Engineer: The feature that stands out on this target is a tryptophan that the starting binder meets with a phenylalanine. The target is a putative toxin component of a toxin-antitoxin system, PIN family, from the PVC group, and the chain may be only one domain of it. The binder is an 89-residue minibinder.
Target sequence: MRLVVDTNLIVSGLIWGGTPFQLLTRIECGQDILFVSRDMLLELQNVLNYPKIASVLARRHVSWDDLVRWAIEKSTLIVPKPLPNTVISEDPSDDKFLACAKACCADFLVSGDRHLLKLRVWERIPIVSASDYIKFKI
Starting binder: MSKEEKKRKKKKKILGKILDLLIAAAEEASSDDDDDDDGGVTAIKFSENAEAREKLNELAALSSTPSSSALFRKLMKRFGFYDDYKRLQ

Backbone model:
């Protein structure tokens, strides 16, 4: 499947595991294709440098740049057009996932964000949780 | 500035150059014409750009992890997910 994945979901899977990690395992094994944009990779870099996240990485002897390198190597970069209007008024920074999903003709946008999930479908792209996606593919 | 902050800044700079290279490659591949964009796909894999690969190797040289595949196995073992991963196979 062609996927766009919420940045916080990627971080959750890489650091804390669970269903988000099962999703990342599918990407690692080539079962799903992850699409990212520049803004998504920059957001990933910023989140991995938050003090709480950085301390978890340090305790586990994992550097933030290794995780970003994994994301770059296991994904396809897309250059999206800006959306003409704000879609997620509550958090306009989430529009970058919608823009990327539209640009790559994603099969799914996978997110844990309530504001994205409440759209259910946007421009024919289903927006689902990681657990719902994994249940669909199993 | 501290040694650690200089190293972090260097890594961020290399990452920025990788993204610039990948974006430039995607824009070049999507347009043979000078017309407005009304259908071109602007997608690029890191593995398809030799300059980006060289820069990513430069970033990896600042790290002890040799490859993304080794990194992911390391993450599985360090976070205790390896047995769960094996059960999903």
């Amino acid at each position: 499947m062609r996927l766009v994945v919420d940045t916080n979901l990627i971080v959750s899977g890489l650091i804390w595991g669970g269903t988000p990690f099962q999703l990342l395992t599918r990407i690692e094994c080539g079962q799903d294709i992850l699409f990212v944009s520049r803004d998504m990779l920059l957001e990933l870099q910023n989140v991995l440098n938050y003090p709480k996240i950085a301390s978890v990485l340090a305790r586990r002897h994992v550097s933030w740049d290794d995780l970003v390198r994994w994301a770059i190597e296991k994904s396809t970069l897309i250059v999206p057009k800006p959306l003409p209007n704000t879609v997620i008024s509550e958090d306009p920074s989430d529009d970058k996932f919608l823009a990327c999903a539209k640009a790559c003709c994603a099969d799914f946008l996978v997110s844990g964000d309530r504001h994205l999930l409440k759209l259910r479908v946007w421009e024919r792209i289903p927006i689902v949780s990681a657990s719902d996606y994994i249940k669909f593919k199993i | 500035m501290s040694k650690e902050e200089k190293k972090r800044k260097k890594k961020k700079k290399i990452l920025g150059k990788i993204l610039d290279l990948l974006i430039a490659a995607a824009e070049e591949a999507s347009s043979d014409d000078d017309d407005d964009d009304d259908g071109g796909v602007t997608a690029i894999k890191f593995s398809e750009n030799a300059e980006a690969r060289e820069k990513l190797n430069e970033l990896a040289a600042l790290s002890s992890t040799p490859s993304s595949s080794a990194l992911f196995r390391k993450l599985m073992k360090r976070f205790g997910f390896y047995d769960d991963y094996k059960r999903l196979q």
What holds the two together?

Analyst: One caution first: nothing here has been measured, and every structure and effect is a computed prediction. The tryptophan is the target's W70. The binder's F72, in helix 3, lies against it and reaches F21, L24, T25 and E28 of the target. Binder helix 1 runs along another stretch, where K11 forms a salt bridge with the target's D65 and L15 touches Q45 and V68. Between them, the binder's loop around I44 and K45 lines up with the target strand at T76 and L77. This design is the first baseline.

Engineer: The first candidate carries K45L, A60L and L71Y. What do those positions do beforehand?

Analyst: In the baseline, loop residue K45 rests on the target's T76, A60 in helix 2 just grazes R69, and L71 in helix 3 covers D66. With all three mutations, the predicted effect is strongly negative, and the baseline stays. The model no longer settles on a placement for the binder, so there are no new contacts to read. The added bulk at 60 and 71 may not fit, but the three mutations can't be separated.

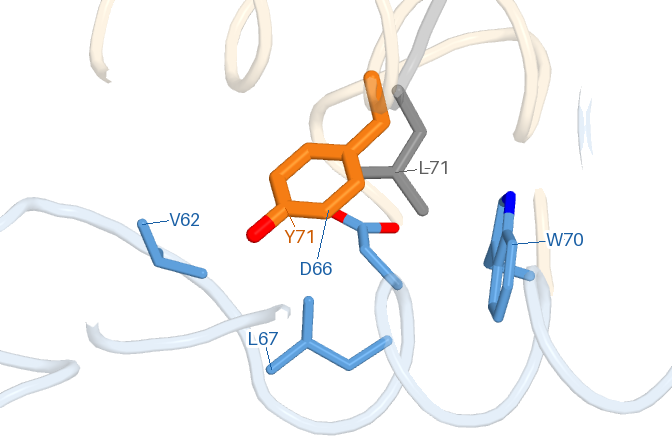
L71Y, with the old side chain in gray, the new one in orange, and the target's V62, D66, L67 and W70 in blue. Here and below, any dashes link polar atoms that lie close in one sampled model; a bond that most other predictions lack is treated as absent in the text.

Engineer: Next come R8H and E27P in helix 1, with A43V in the loop after it.

Analyst: R8 hydrogen-bonds to the target's N49 and lies on W64. E27 only brushes V79, and A43 makes light contact with T76, L77 and I78. The predicted effect is negative, so the baseline is unchanged. H8 keeps N49 and W64, even adding a hydrogen bond to W64, and V43 sits more firmly on T76. P27, however, touches nothing lasting, and K45 loses T76. Proline tends to disrupt helices, which may be the cost here, though the candidate doesn't isolate it.

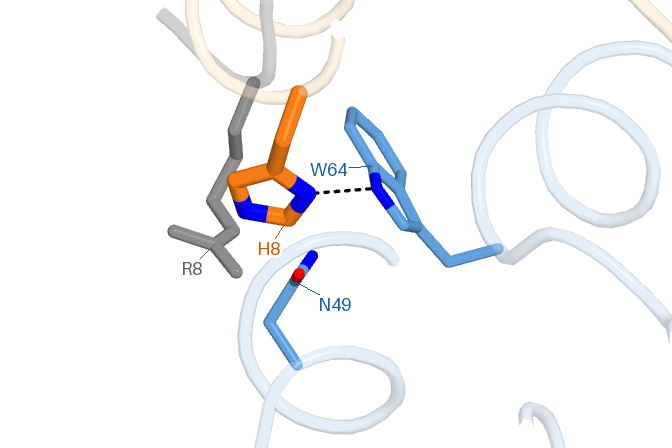
R8H, with the target's N49 and W64.

Engineer: Then D37W, A60P and T65E, which fall in a loop, helix 2 and another loop.

Analyst: D37 makes a backbone hydrogen bond to the target's K81, and A60 grazes R69. T65 hydrogen-bonds to D66 and, through its backbone, to R69. For this trio the prediction is strongly negative, and nothing carries forward. Again no reliable placement emerges. One plausible contributor is E65, which would bring a negative charge towards the target's own acidic D66, but the other two mutations could matter as much.

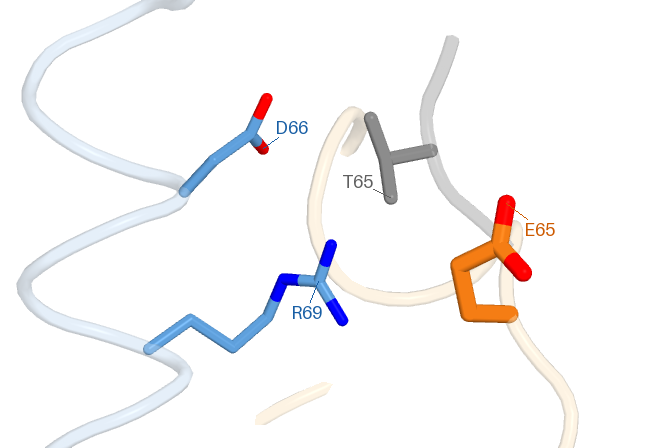
T65E laid onto the earlier design's pose, with the target's D66 and R69.

Engineer: What about I44L, F46V and F72P together? That last one changes the residue on W70.

Analyst: I44 pairs backbone to backbone with the target's L77 and also covers its side chain. F46 lies on I72 and E73, while F72 holds the F21, L24, T25, E28 and W70 patch. The predicted effect is negative, and strongly so; the baseline stands. The binder has no dependable position in the model. F72P probably does much of the harm, since it removes an aromatic ring and puts a proline inside a helix, but that remains an inference from a triple change.

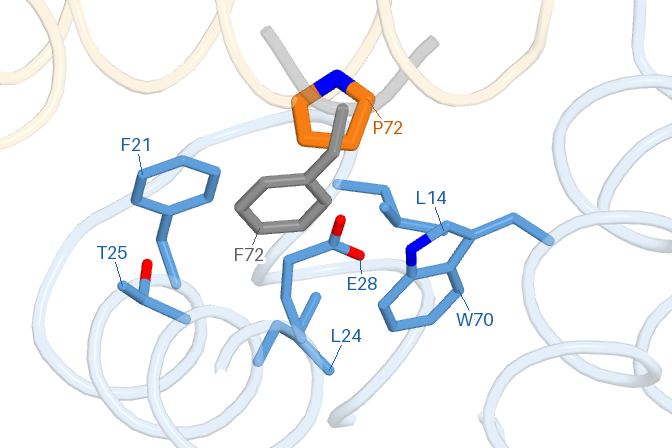
F72P, with the target's L14, F21, L24, T25, E28 and W70.

Engineer: Position 72 comes up again, as F72M, with A26W in helix 1 and F79A in helix 3.

Analyst: A26 scarcely meets the target's V79. F72 has the contacts just described, and F79 covers L14, I15 and R60. This time the predicted effect is neutral, so the baseline remains. W26 now rests on V79, M72 keeps F21, E28 and W70 but drops L24 and T25, and A79 reaches only F21. Methionine is still large and greasy, which may be why the patch survives. Any gain from W26 could be offsetting losses elsewhere.

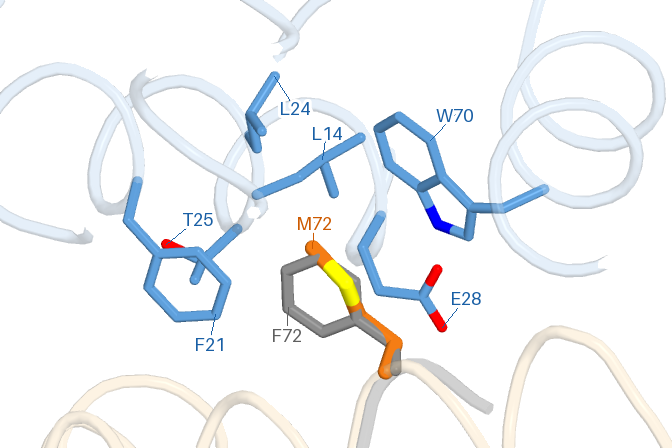
F72M, with the target's L14, F21, L24, T25, E28 and W70.

Engineer: The next candidate adds charge twice: L75K in helix 3 and Y85R in helix 4.

Analyst: L75 lies at the edge of the target's L14, V62 and L67, and Y85 covers T25 and C29. Predicted binding shifts in the negative direction, and the baseline holds. K75 gains a hydrogen bond to the backbone of L14 and touches F21, yet R85 finds no lasting partner. Replacing an aromatic ring with a charged chain likely costs nonpolar contact at 85, although the pair doesn't prove which mutation matters.

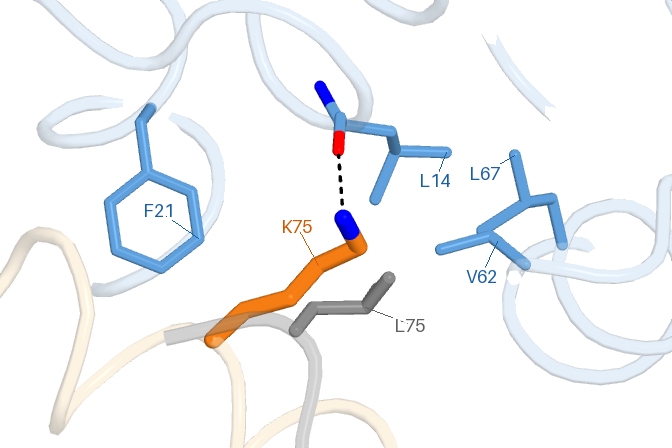
L75K, with the target's L14, F21, V62 and L67.

Engineer: Now a single mutation, L56V in helix 2.

Analyst: L56 sits against the target's R69 and E73. The predicted effect is neutral, and the baseline is kept. V56 still meets R69 but lets go of E73, while L19 picks up I72 and I44 loses its side-chain contact with L77. Valine is a little smaller and equally nonpolar, so a small change is reasonable.

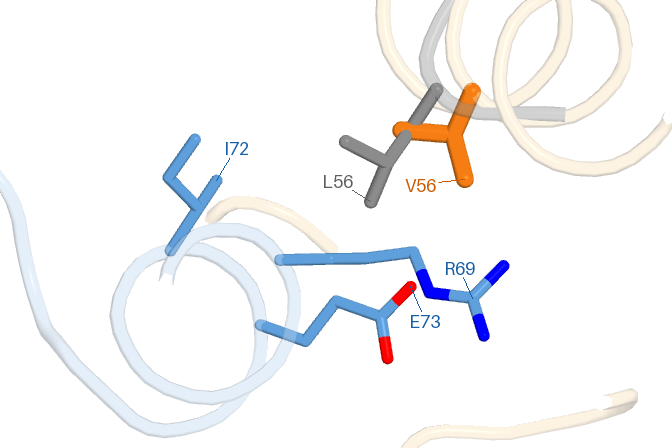
L56V, with the target's R69, I72 and E73.

Engineer: Then L15F in helix 1, with F79H in helix 3 and F81A in the loop beyond it.

Analyst: L15 touches the target's Q45 and V68; F79 covers L14, I15 and R60; F81 rests on W16, G17 and F21. Taken together, the mutations have a predicted effect close to neutral, and none is adopted. F15 widens its reach to L41 and I72. H79 hydrogen-bonds to the backbone of G13 and L14 and lies on W16, G17 and F21, whereas A81 keeps only F21. The larger ring at 15 may be balanced by the lost ring at 81.

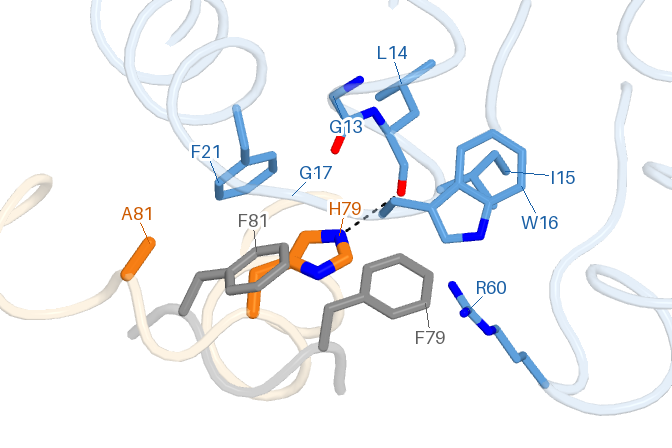
F79H and F81A, with the old binder laid onto the new pose and the target's G13, L14, I15, W16, G17, F21 and R60.

Engineer: L15F returns, now paired with K45R in the loop.

Analyst: The starting contacts are the same: L15 on the target's Q45 and V68, K45 on T76. Here the predicted effect is positive, and both mutations enter the baseline. F15 spans L41, L42, Q45, V68 and I72. R45 stays on T76 while hydrogen-bonding to it and to the backbone of E73 and S75. A larger nonpolar ring and a side chain rich in hydrogen-bonding groups both suit what they meet, but the credit is shared.

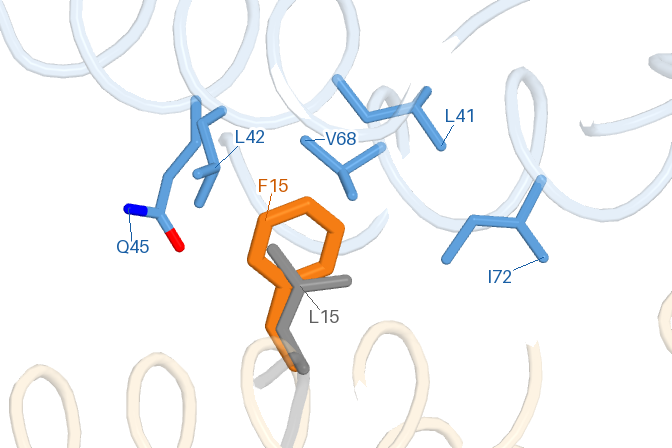
L15F, with the target's L41, L42, Q45, V68 and I72.

Engineer: Against that new baseline, the next candidate has K11T, F15L and V41T.

Analyst: K11 covers the target's W64 and D65 and pairs its charge with D65. F15 has its five contacts, and loop residue V41 touches I78, V79 and A103. The mutations bring a negative predicted effect, so the baseline keeps K11, F15 and V41. T11 still touches W64 and D65 without the salt bridge, L15 is left with W64 and V68, and T41 with I78 alone. Lost charge pairing and lost nonpolar surface both fit the result, and neither can be singled out.

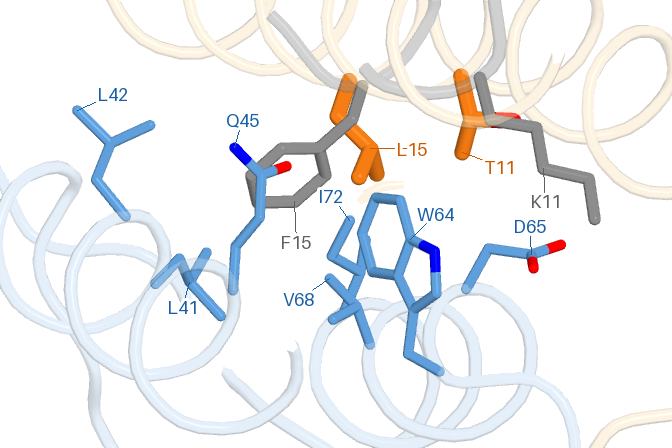
F15L and K11T, with the target's L41, L42, Q45, W64, D65, V68 and I72.

Engineer: T42Q goes in alone, next to that valine in the loop.

Analyst: T42 makes only slight contact with the target's L77, I78 and V79. The prediction is neutral, and the baseline does not move. Q42 pairs backbone to backbone with V79 and lies on it. The longer side chain finds something to touch, but the contacts don't explain why this brings no gain.

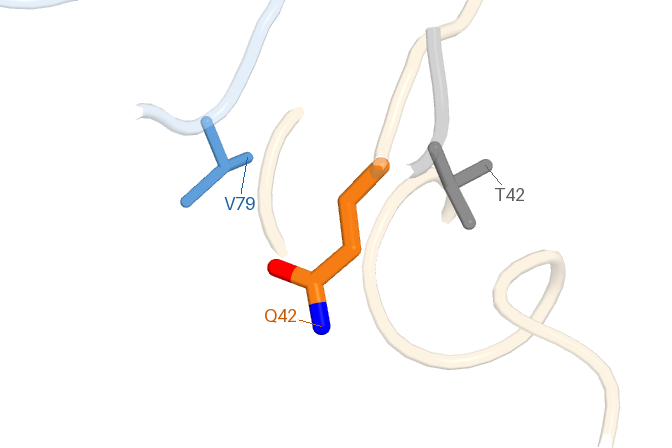
T42Q, with the target's V79.

Engineer: Next are G39P and S63G, both in loops, together with F79H.

Analyst: G39 has no lasting contact. S63 hydrogen-bonds to the target's D65 and D66, and F79 now covers L14, I15, W16, G17 and F21. The predicted effect is positive, and all three mutations join the baseline. P39 still touches nothing, and G63 gives up its hydrogen bonds, but the backbones of S64 and T65 now bond to D66, and T65 also bonds to R69. H79 hydrogen-bonds to the backbone of L14 and stays on W16, G17 and F21. Histidine being both aromatic and polar may suit that mixed surface; the share due to each mutation is unknown.

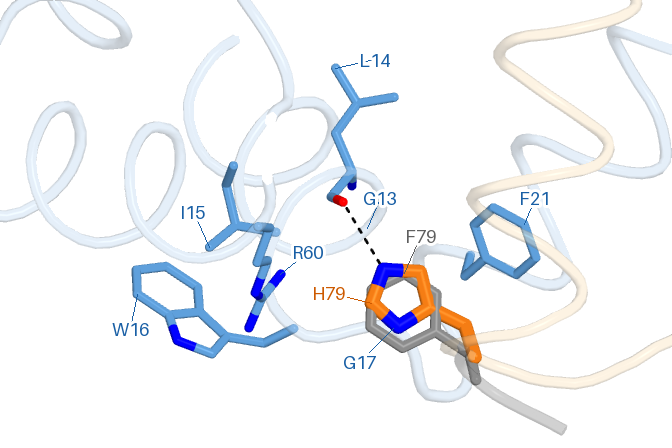
F79H, with the target's G13, L14, I15, W16, G17, F21 and R60.

Engineer: Back to the tryptophan patch, with F72Y and L75H in helix 3.

Analyst: F72 holds the target's F21, L24, T25, E28 and W70, and L75 now rests on F21. The predicted effect is strongly negative, leaving the baseline as it is. Y72 keeps F21, E28 and W70 and adds hydrogen bonds to T25 and its backbone, while H75 moves to V62. At the far end, F15 slips off L41, L42 and Q45 towards W64 and D65. Added polarity in a largely nonpolar area may be unwelcome, but the local contacts don't account for so large a drop.

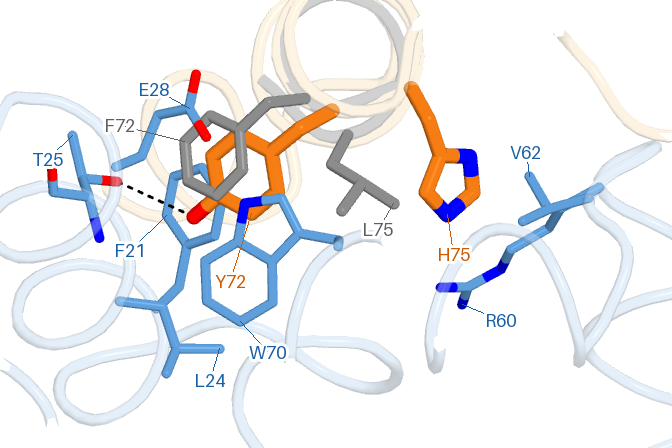
F72Y and L75H, with the target's F21, L24, T25, E28, R60, V62 and W70.

Engineer: How about D20S in helix 1 with P66G in a loop?

Analyst: D20 lies near the target's R38, with which it forms a salt bridge in the starting design, and P66 skims R69. Prediction puts this pair strongly on the negative side; neither mutation is kept. S20 touches nothing lasting. G66 gains a backbone hydrogen bond to R69, but R45 loses its bonds to T76 and to the backbone of S75. Removing an acid near a target arginine is a likely cost, and glycine's flexibility may add to it.

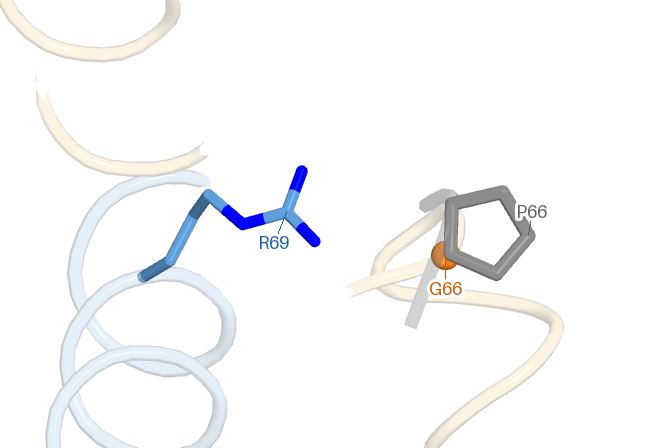
P66G, with the target's R69.

Engineer: G40D is another lone loop mutation, this time adding an acid.

Analyst: G40 has no lasting partner on the target. The predicted effect is neutral, so G40 stays. D40 does form a salt bridge with the target's K81, as opposite charges should. Perhaps the pair is too exposed to water to add much, though the contacts alone can't show that.

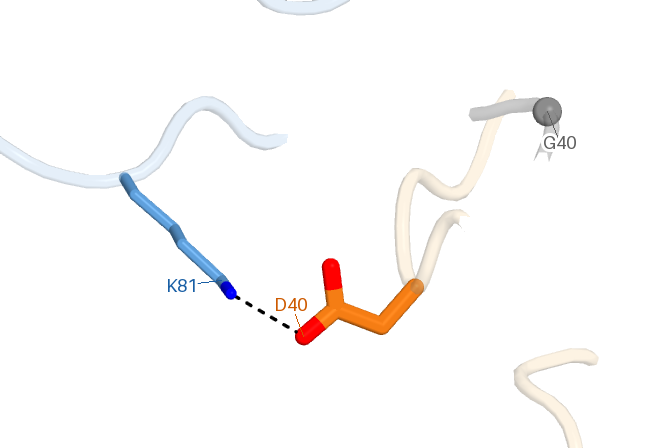
G40D, with the old binder laid onto the new pose and the target's K81.

Engineer: And D84L, alone, in helix 4?

Analyst: D84 makes no lasting contact with the target. The predicted effect is positive, and L84 becomes part of the baseline. It covers the target's Q22 and T25, and nearby L88 now reaches R26. Since this mutation stands alone, the gain is its own: a nonpolar side chain probably uses this surface better than an unpartnered acid.

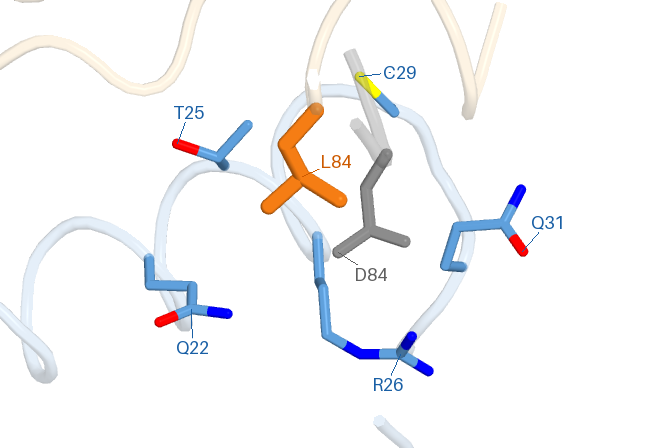
D84L, with the target's Q22, T25, R26, C29 and Q31.

Engineer: T42Q is tried again on this newer baseline. Does the changed background matter?

Analyst: T42 already pairs backbone to backbone with the target's V79 here. The predicted effect is neutral once more, and T42 remains. Q42 keeps that pairing and lays its side chain on V79. The main link comes from the backbone, which may be why the side chain matters little.

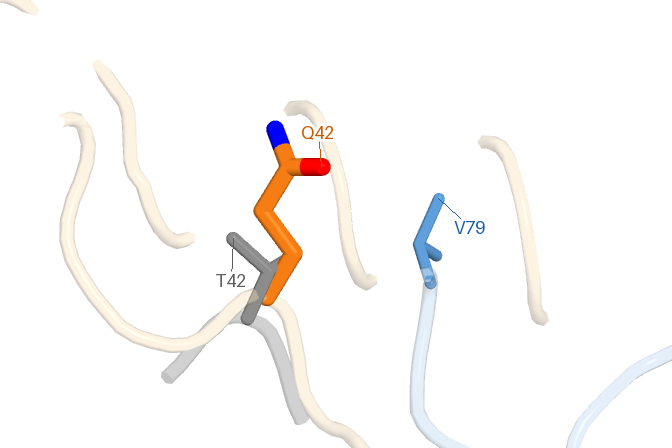
T42Q, with the target's V79.

Engineer: Another candidate changes three basic residues: K11A and K12E in helix 1, and R78E in helix 3.

Analyst: K11 covers the target's W64 and D65 and forms the salt bridge with D65. K12 rests on W64, and R78 lies on R60 despite their like charges. The predicted effect is negative, and the baseline survives. A11 keeps W64 but loses D65, E12 gains a hydrogen bond to N49, and E78 stays on R60 with no salt bridge listed. The lost pairing with D65 is a reasonable suspect, but not an isolated one.

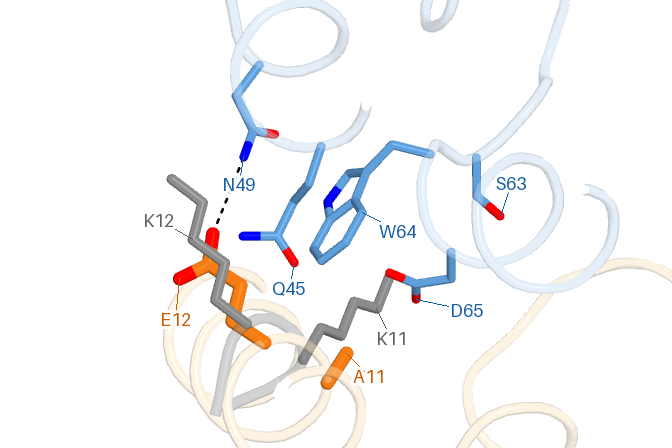
K12E and K11A, with the target's Q45, N49, S63, W64 and D65.

Engineer: So which design finishes as the best, and what does it teach?

Analyst: The last baseline does, with L15F, G39P, K45R, S63G, F79H and D84L. Its predicted improvement over the start is large, and its modelled interface is confident.
Final binder: MSKEEKKRKKKKKIFGKILDLLIAAAEEASSDDDDDDDPGVTAIRFSENAEAREKLNELAALGSTPSSSALFRKLMKRHGFYDLYKRLQ

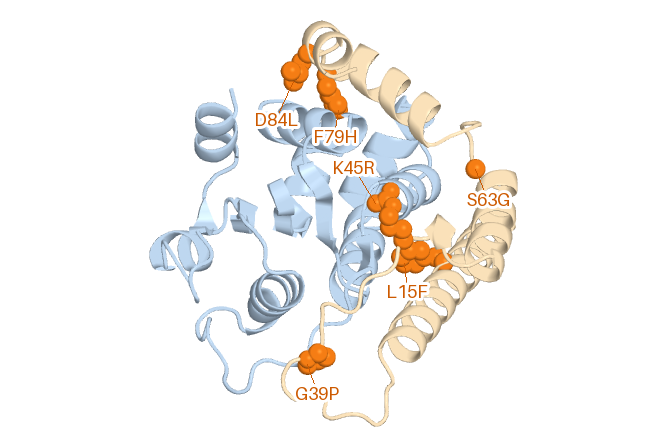
The whole final complex, with the target in pale blue, the binder in pale orange, and the side chains that differ from the start as orange spheres.

Engineer: What does this target want from a binder?

Analyst: The predictions favor three linked contact areas. In helix 1, position 15 wants a large nonpolar side chain: phenylalanine reaches the target's L41, L42, V68 and I72, and the candidate that reverts it to leucine does worse, though always in company. Position 11 wants lysine, for the target's W64 and D65; both candidates that replace it fall back, again with other changes present. An acid at 20, near R38, also looks worth keeping.

In the loops, arginine at 45 suits the strand edge around T76, and threonine at 65 serves D66 and R69. Avoid an acid at 65, facing D66. Positions 42 and 56 tolerate the single changes tried, and a new salt bridge from position 40 brings no predicted gain.

In helices 3 and 4, keep phenylalanine at 72 against W70 and F21. Methionine is tolerated in one combination, while the candidates with proline or tyrosine fare far worse. Keep leucine at 75 and tyrosine at 85, with the doubt that their replacements were never tested alone. Position 79 is more forgiving, and histidine works well there in the final design. The clearest lesson is at 84, where leucine alone improves the prediction by covering Q22 and T25. Finally, be wary of proline inside the helices: every candidate that has one does worse, though none isolates it.